The target is a DUF1491 family protein from Parvibaculaceae; the sequence shown may be a single domain of it.

Target sequence: MSDDFSPPPRLRSSLWVQAQVRLCSTAAIPAVVSKRGDPDAGSILVKIWRGREDCLVYTPMVTMEGERGWMQALGGEPVTEAEADAYLARQASRDSDLWILEIEDPKGLYRLDGIID

Starting minibinder sequence: SAEDEAFMRELLAFFRRYKRYARERGAPEGETRRIERLVRAQVRQYGAEFPDLARELREVLRQ

Computed backbone of the complex, before any changes:
Amino acid sequence: MSDDFSPPPRLRSSLWVQAQVRLCSTAAIPAVVSKRGDPDAGSILVKIWRGREDCLVYTPMVTMEGERGWMQALGGEPVTEAEADAYLARQASRDSDLWILEIEDPKGLYRLDGIID
Amino acid sequence: SAEDEAFMRELLAFFRRYKRYARERGAPEGETRRIERLVRAQVRQYGAEFPDLARELREVLRQ
């Protein structure tokens, strides 16, 4: 028990995803898990749809200080839904353990907590 | 529902481990605050349905 440098315990991927879906349900924000991944540690991509030409995809990241958070994929600007979906399909083909959570949020009410810029 | 209860129990088990680790080893402040916000939101959502689990989660939040 001398591993003083181990990272903090991590919320299981399945549990984090469930938490988001439950919060969205309460707020009447449609959310769907379009791909299930490894429940313990699968990476998670979050697609936020705000219009056919206003989609964002977030990928997990860890800061130099060890803080887990989210970073925009695809150059940090909104893209079309077709572009977002093509990116997601490519990532899913490369990682069978990946989760994809898709959130339909045209009113801009969903807040992904922990965006790191 | 049984699924909701299982979710809240798993969240409690994780949050106890996280707060123990954070207290003993330290953890990034921003990450800890985000996890605490997530837990508070679930306590608001499910507290009336699962008052004992919500009470336990609130206890851990105070640590």

Every structure and every binding effect described here was computed, and none of it was measured.

## Candidate 1: p.Phe7Ser

The first candidate carried the substitution p.Phe7Ser in helix 1 of the binder. It was predicted to bind far worse than the parent sequence, meaning the best design so far, which at this point was the starting binder. The parent sequence was kept.

Phe7 had lain against the target's Leu15, Gln18, Ala19 and Arg22, covering a largely helical patch. Ser7 kept only a hydrogen bond to Gln18. Elsewhere, binder Arg17 gained contact with the target's Pro9, while Gln45 lost its packing against Thr26. The likely reason for the drop is size and polarity: serine is too small and too polar to replace a broad hydrophobic ring here.

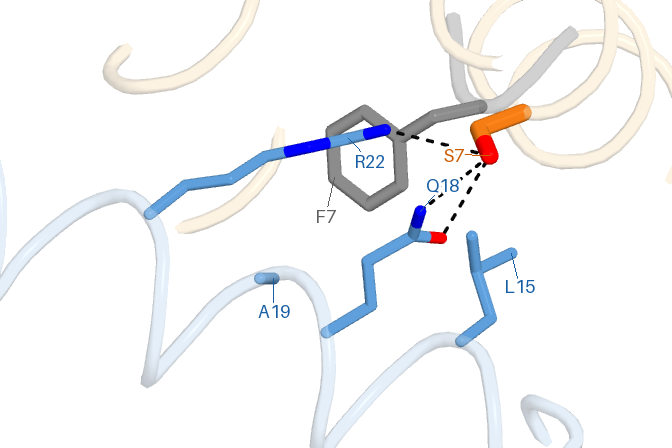
Close-up of p.Phe7Ser with the target's Leu15, Gln18, Ala19 and Arg22; the old side chain is gray, the new one orange and the target's residues blue. In every panel, a dashed line is a polar contact in that particular model; the text goes by what most predictions agree on, which may be fewer bonds.

## Candidate 2: p.Pro28Ser

Next came p.Pro28Ser, in the loop between the binder's first two helices. The predicted effect was close to neutral, so the substitution was not carried forward.

Pro28 had rested against the target's Glu67. Ser28 made a hydrogen bond to that same residue instead. One plausible reading is that a polar contact made up for the lost packing, leaving little net change.

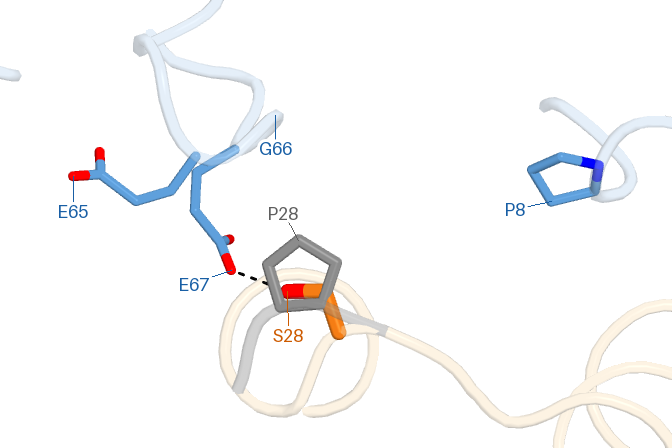
Close-up of p.Pro28Ser with the target's Pro8, Glu65, Gly66 and Glu67.

## Candidate 3: p.Tyr21Gln

This candidate tested p.Tyr21Gln, near the end of helix 1. The modelled interaction became far weaker, and the parent sequence stayed in place.

Tyr21 had sat against a run of three target prolines, Pro7, Pro8 and Pro9, while its side chain hydrogen-bonded to the backbone of Ser6. For Gln21, the model could not settle on a trustworthy placement, so no replacement contacts can be described. Glutamine has no aromatic ring to lay against prolines, which probably accounts for much of the loss.

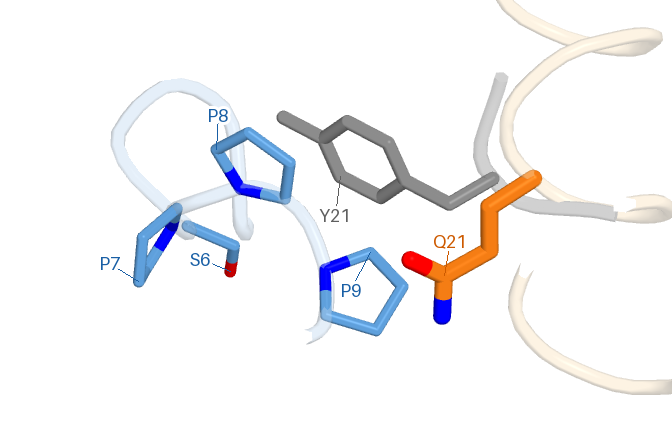
Close-up of p.Tyr21Gln with the target's Ser6, Pro7, Pro8 and Pro9.

## Candidate 4: p.Gly30Tyr

The substitution p.Gly30Tyr put a large aromatic side chain at the start of helix 2. It was predicted to bind about as well as the parent sequence, which was therefore retained.

Gly30 had made only marginal contact with the target's Glu67. Tyr30 packed against Gly66 and Glu67, and its side chain hydrogen-bonded to the backbone of Gly66. The neighborhood changed too. Pro28 lost its contact with Glu67, and Glu31 lost both its backbone hydrogen bond to Glu67 and its packing against Arg68. Binder Arg34 now sat near the target's Arg68, a pairing of like charges. Farther away, the backbone of Glu3 gained a hydrogen bond to Arg22. The new contacts may simply have been offset by those losses.

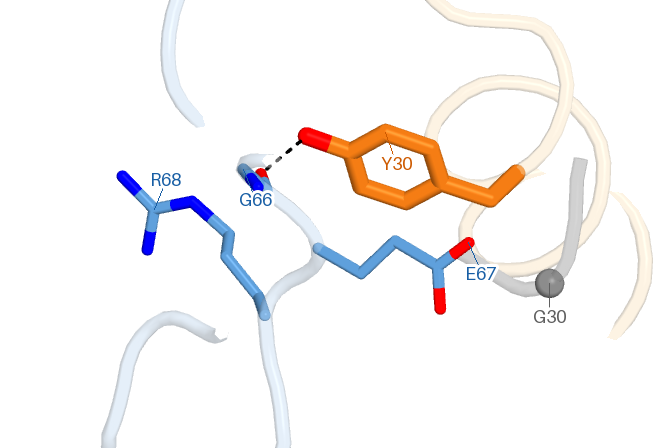
Close-up of p.Gly30Tyr with the target's Gly66, Glu67 and Arg68.

## Candidate 5: p.Tyr21Phe

Position 21 was revisited with p.Tyr21Phe, which removes only the hydroxyl group. The predicted effect was again about neutral, and the parent sequence did not change.

Phe21 kept the packing against the target's Pro7, Pro8 and Pro9 but lost the hydrogen bond to the backbone of Ser6. Nearby, binder Tyr18 picked up contact with Pro9. The inference is that the aromatic ring matters more than the hydroxyl: the ring stayed, and so did the predicted binding.

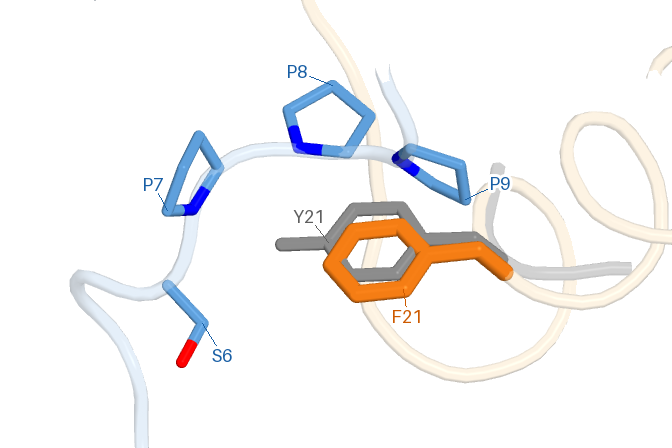
Close-up of p.Tyr21Phe with the target's Ser6, Pro7, Pro8 and Pro9.

## Candidate 6: p.Tyr21Leu

With p.Tyr21Leu, the side chain stayed hydrophobic but was no longer aromatic. The modelled interaction got weaker, though not as drastically as with glutamine, and the substitution was dropped.

Leu21 still touched the target's Pro8 and Pro9, but contact with Pro7 and the hydrogen bond to Ser6 were gone. Binder Arg17 gained contact with Pro9. Since phenylalanine had managed without the hydrogen bond, the missing ring is the likelier cause.

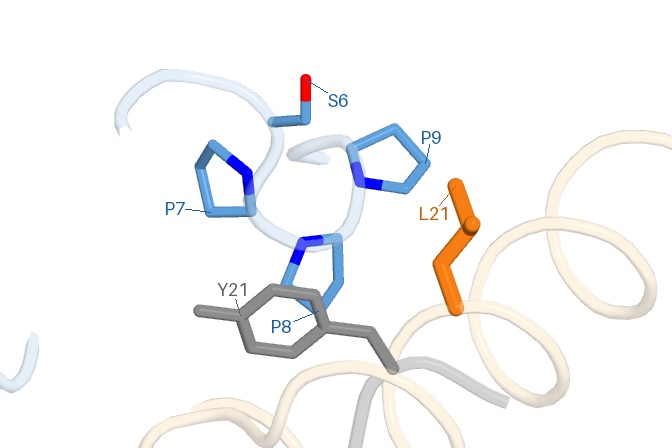
Close-up of p.Tyr21Leu with the target's Ser6, Pro7, Pro8 and Pro9.

## Candidate 7: p.Tyr21Arg

The next substitution at this position, p.Tyr21Arg, introduced a long, positively charged side chain. It was predicted to bind far worse, and the parent sequence stood.

As with glutamine, the new side chain had no reliable modelled position, so the tyrosine's contacts with the target's Ser6 and three prolines had no clear substitute. A charged group probably gains little from a surface built of prolines.

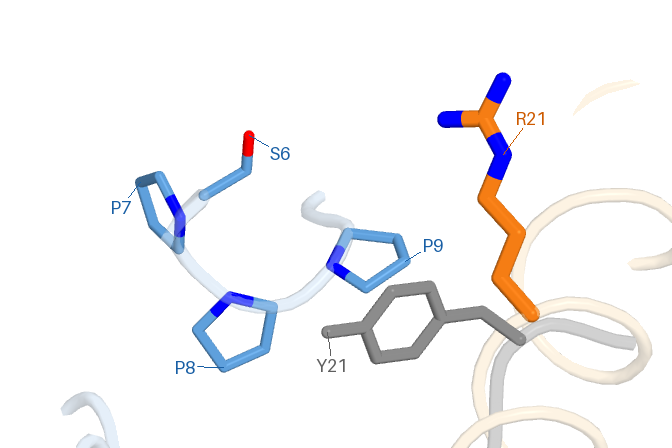
Close-up of p.Tyr21Arg with the target's Ser6, Pro7, Pro8 and Pro9.

## Candidate 8: p.Glu31Thr

Attention moved to helix 2 with p.Glu31Thr. The predicted effect was negative, and the substitution was not kept.

Glu31 had formed a salt bridge with the target's Arg68, packed against it, and made a backbone hydrogen bond to Glu67. Thr31 was left with a marginal contact to Glu67. Binder Gln45 also lost its packing against Thr26. Threonine is shorter and uncharged, so it cannot form a salt bridge with Arg68, which likely explains at least part of the loss.

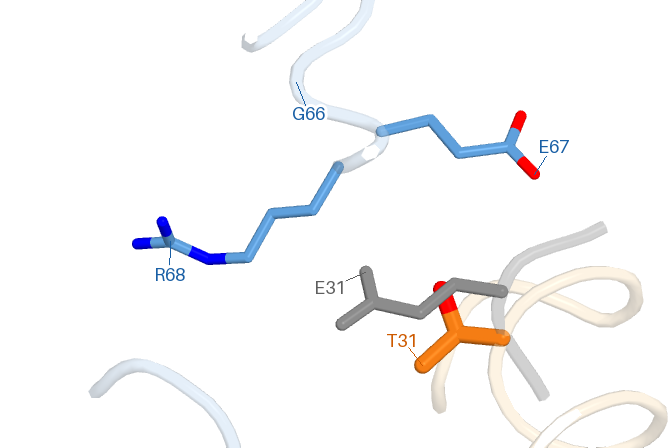
Close-up of p.Glu31Thr with the target's Gly66, Glu67 and Arg68.

## Candidate 9: p.Ala41Val

The substitution p.Ala41Val added a little bulk in the middle of helix 2. This candidate was predicted to bind worse, and the parent sequence carried on.

Both Ala41 and Val41 packed against the target's Leu23. The recorded differences lay away from the substitution, where Glu31 lost its backbone hydrogen bond to Glu67 and its packing against Arg68. The same two losses had accompanied a neutral result with p.Gly30Tyr, so they do not settle the matter. Valine's extra size may fit poorly here, but the contacts do not clearly show why.

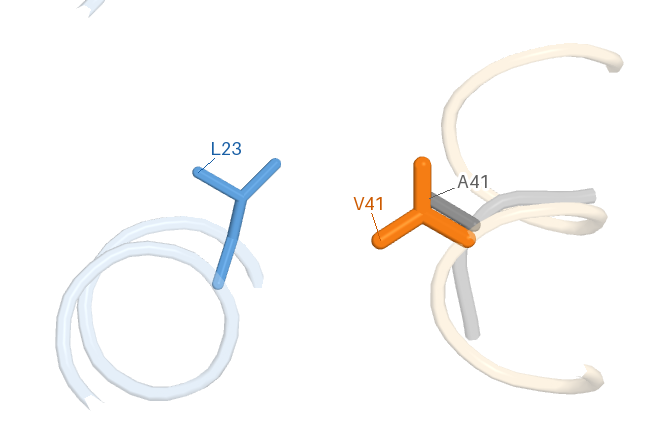
Close-up of p.Ala41Val with the target's Leu23.

## Candidate 10: p.Arg17Glu + p.Leu57Phe

Two substitutions were made together: p.Arg17Glu in helix 1 and p.Leu57Phe in helix 3. The modelled interaction got stronger, and this pair became the new parent sequence.

Arg17 had made only slight contact with the target's Pro9, whereas Glu17 packed against it. Position 57 had no steady contact with the target either before or after. The extra contact at Pro9 may have helped, but it is a modest change, and the pair was never separated. The contacts therefore cannot say how much either substitution contributed.

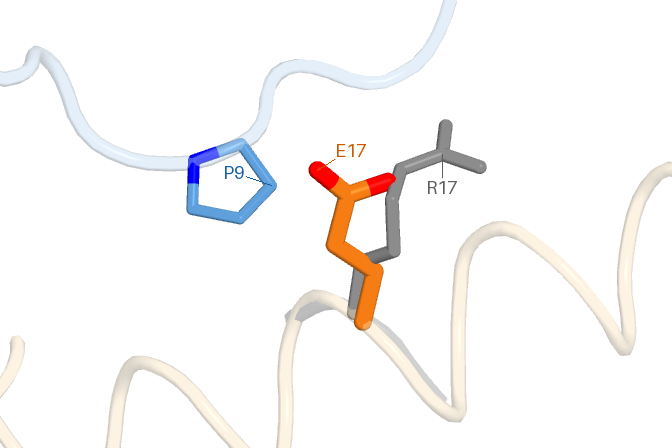
Close-up of p.Arg17Glu with the target's Pro9.

## Candidate 11: p.Pro28Ser

The loop substitution p.Pro28Ser was tried again, now on the new parent sequence. Once more the predicted effect was roughly nil, and the proline was retained.

Ser28 again exchanged packing against the target's Glu67 for a hydrogen bond to it. This time other contacts disappeared: the side chain of binder Arg25 no longer hydrogen-bonded to the backbone of the target's Asp4, and Glu31 lost its salt bridge with Arg68. Why those losses carried no visible penalty is not clear from the contacts.

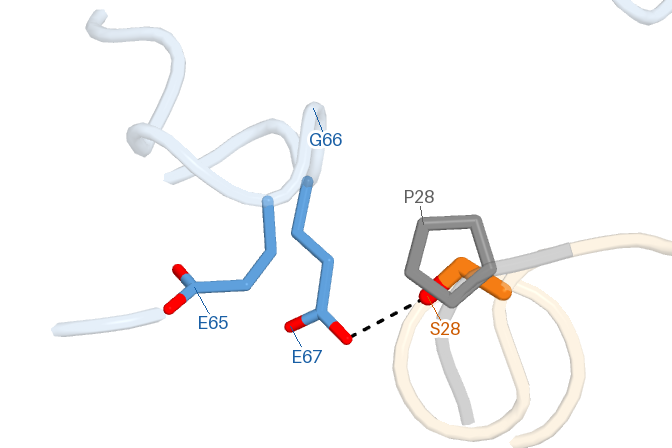
Close-up of p.Pro28Ser with the target's Glu65, Gly66 and Glu67.

## Candidate 12: p.Gln42Leu

In helix 2, p.Gln42Leu replaced a polar side chain with a hydrophobic one of similar size. It was predicted to bind better, and the substitution was carried forward into the parent sequence.

Gln42 and Leu42 both packed against the target's Leu23, so the partner did not change, only the chemistry facing it. A leucine against a leucine is a better match in polarity, which is the probable source of the gain. It came despite Arg25 losing its packing and hydrogen bond to the target's Asp4.

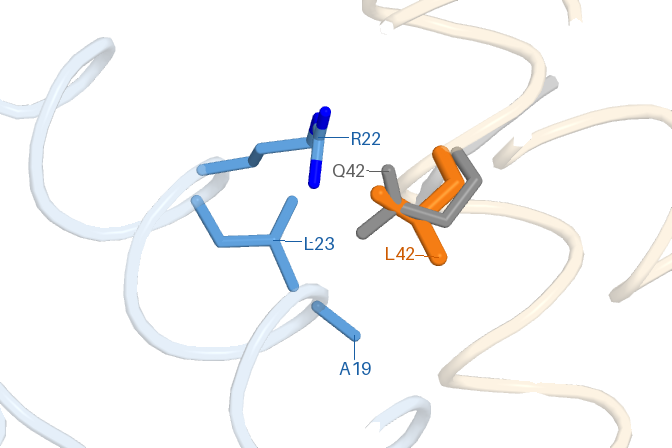
Close-up of p.Gln42Leu with the target's Ala19, Arg22 and Leu23.

## Candidate 13: p.Phe7Ile + p.Arg37Lys

This candidate paired p.Phe7Ile in helix 1 with p.Arg37Lys in helix 2. The predicted effect was negative, and neither substitution was adopted.

Ile7 kept contact with the target's Leu15, Gln18 and Arg22 but lost Ala19, and binder Leu38 lost its own packing against Ala19. Lys37 preserved the salt bridge with Asp113. The contacts point toward position 7, where isoleucine is smaller than phenylalanine and lacks its ring, but the two substitutions were not tested apart.

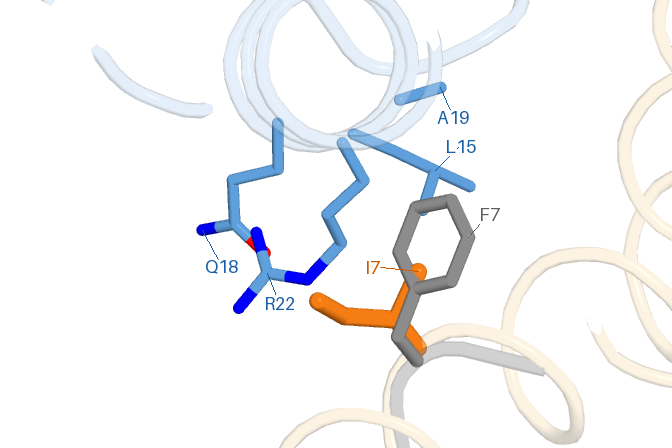
Close-up of p.Phe7Ile with the target's Leu15, Gln18, Ala19 and Arg22.

## Candidate 14: p.Phe15Leu + p.Glu17Arg

Here p.Phe15Leu was combined with p.Glu17Arg, which restored the starting residue at position 17. The candidate was predicted to bind about as well as the parent sequence, which remained unchanged.

Position 15 had no steady contact with the target in either version. Glu17 and Arg17 both packed against Pro9, so the interface was nearly the same. This hints that charge at position 17 is not decisive, although an effect from position 15 could have masked a difference.

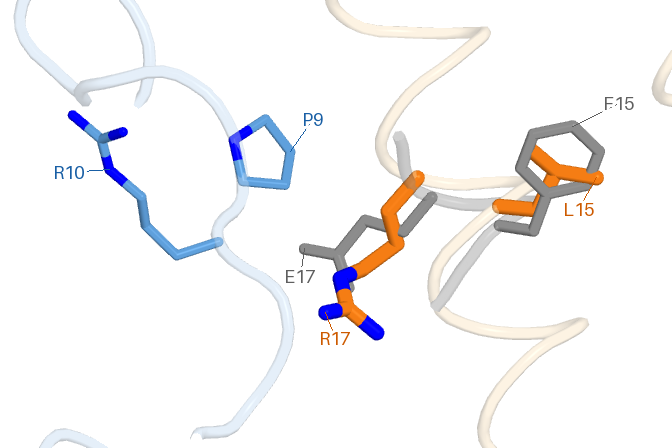
Close-up of p.Glu17Arg and p.Phe15Leu with the target's Pro9 and Arg10.

## Candidate 15: p.Leu11Arg + p.Arg34Lys

The pair p.Leu11Arg and p.Arg34Lys altered helices 1 and 2 at once. The modelled interaction became far weaker, and the parent sequence was kept.

Binder Leu11 had packed against the target's Leu15. Arg34 had formed a salt bridge with Glu67, touched Asp113 and Gly114, and hydrogen-bonded through its side chain to the backbone of Arg68. Neither replacement had a dependable modelled position. Putting a charge where a leucine had faced a leucine is a plausible cause, but this candidate alone cannot divide the blame.

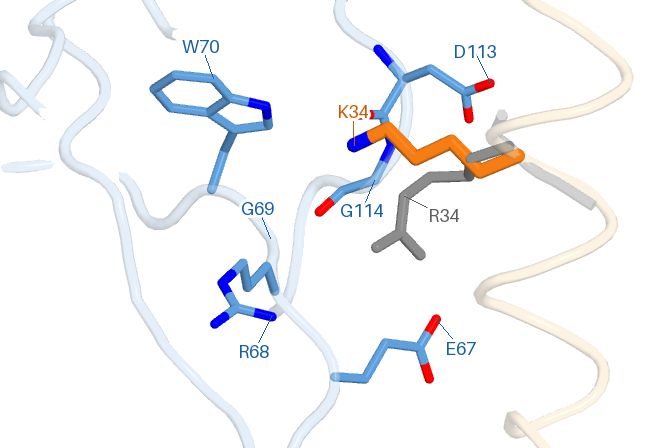
Close-up of p.Arg34Lys, laid onto the earlier design's pose, with the target's Glu67, Arg68, Gly69, Trp70, Asp113 and Gly114.

## Candidate 16: p.Arg34Lys + p.Tyr46Lys

The substitution p.Arg34Lys returned, this time with p.Tyr46Lys, also in helix 2. Predicted binding was essentially unchanged, and the parent sequence was not replaced.

Lys34 kept the hydrogen bond to the backbone of the target's Arg68 and the contact with Asp113, but lost the salt bridge with Glu67. Tyr46 had packed against Arg22, while Lys46 had no steady contact. Pro28 and Ala41 also lost their packing against Glu67 and Leu23, and Gln45 gained contact with Leu23. Lysine keeps the positive charge at position 34, which may be why it was tolerated here. That makes p.Leu11Arg the likelier problem in the previous candidate, though not a proven one.

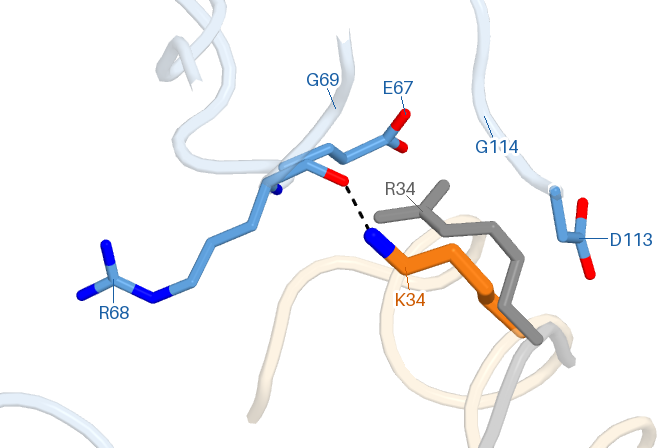
Close-up of p.Arg34Lys with the target's Glu67, Arg68, Gly69, Asp113 and Gly114.

## The best design

The best design differed from the starting binder by p.Arg17Glu, p.Leu57Phe and p.Gln42Leu, and was predicted to bind far better.

Final binder sequence: SAEDEAFMRELLAFFREYKRYARERGAPEGETRRIERLVRALVRQYGAEFPDLAREFREVLRQ

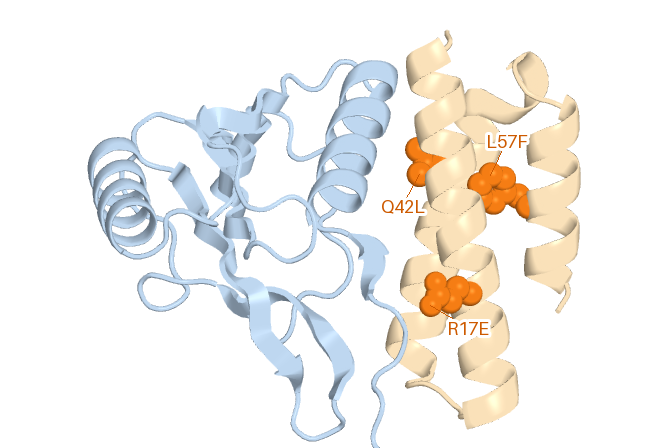
The whole final complex, with the target in pale blue, the binder in pale orange and the side chains that differ from the start shown as orange spheres.

## What this target wants from a binder

The predictions favor an aromatic residue at position 21, set against the target's Pro7, Pro8 and Pro9. Tyrosine and phenylalanine did equally well, leucine was weaker, and glutamine and arginine were much weaker. A large hydrophobic side chain is also favored at position 7, over the target's Leu15, Gln18, Ala19 and Arg22. Phenylalanine was best there, serine was poor, and isoleucine came out worse in a pair.

Around the target's Leu23, leucine at position 42 was favored over glutamine, while position 41 did better with small alanine than with valine. Leu11, facing the target's Leu15, probably should not become charged, though that evidence comes from a pair.

Charge matters at the other end of helix 2. Glutamate at position 31 suits the target's Arg68 better than threonine does. Positive residues fit at positions 34 and 37, near Glu67 and Asp113. Lysine kept the salt bridge at 37, and at 34 it was tolerated in one pair but not in another.

Some positions were forgiving: Pro28 accepted serine twice, and Gly30 accepted tyrosine, without a predicted gain. The benefit of p.Arg17Glu with p.Leu57Phe remains unassigned. Overall, the predictions favor matching the target's prolines with rings, its leucines with hydrophobic side chains that fit, and its charges with opposite ones, while avoiding polar or charged replacements on the hydrophobic patches.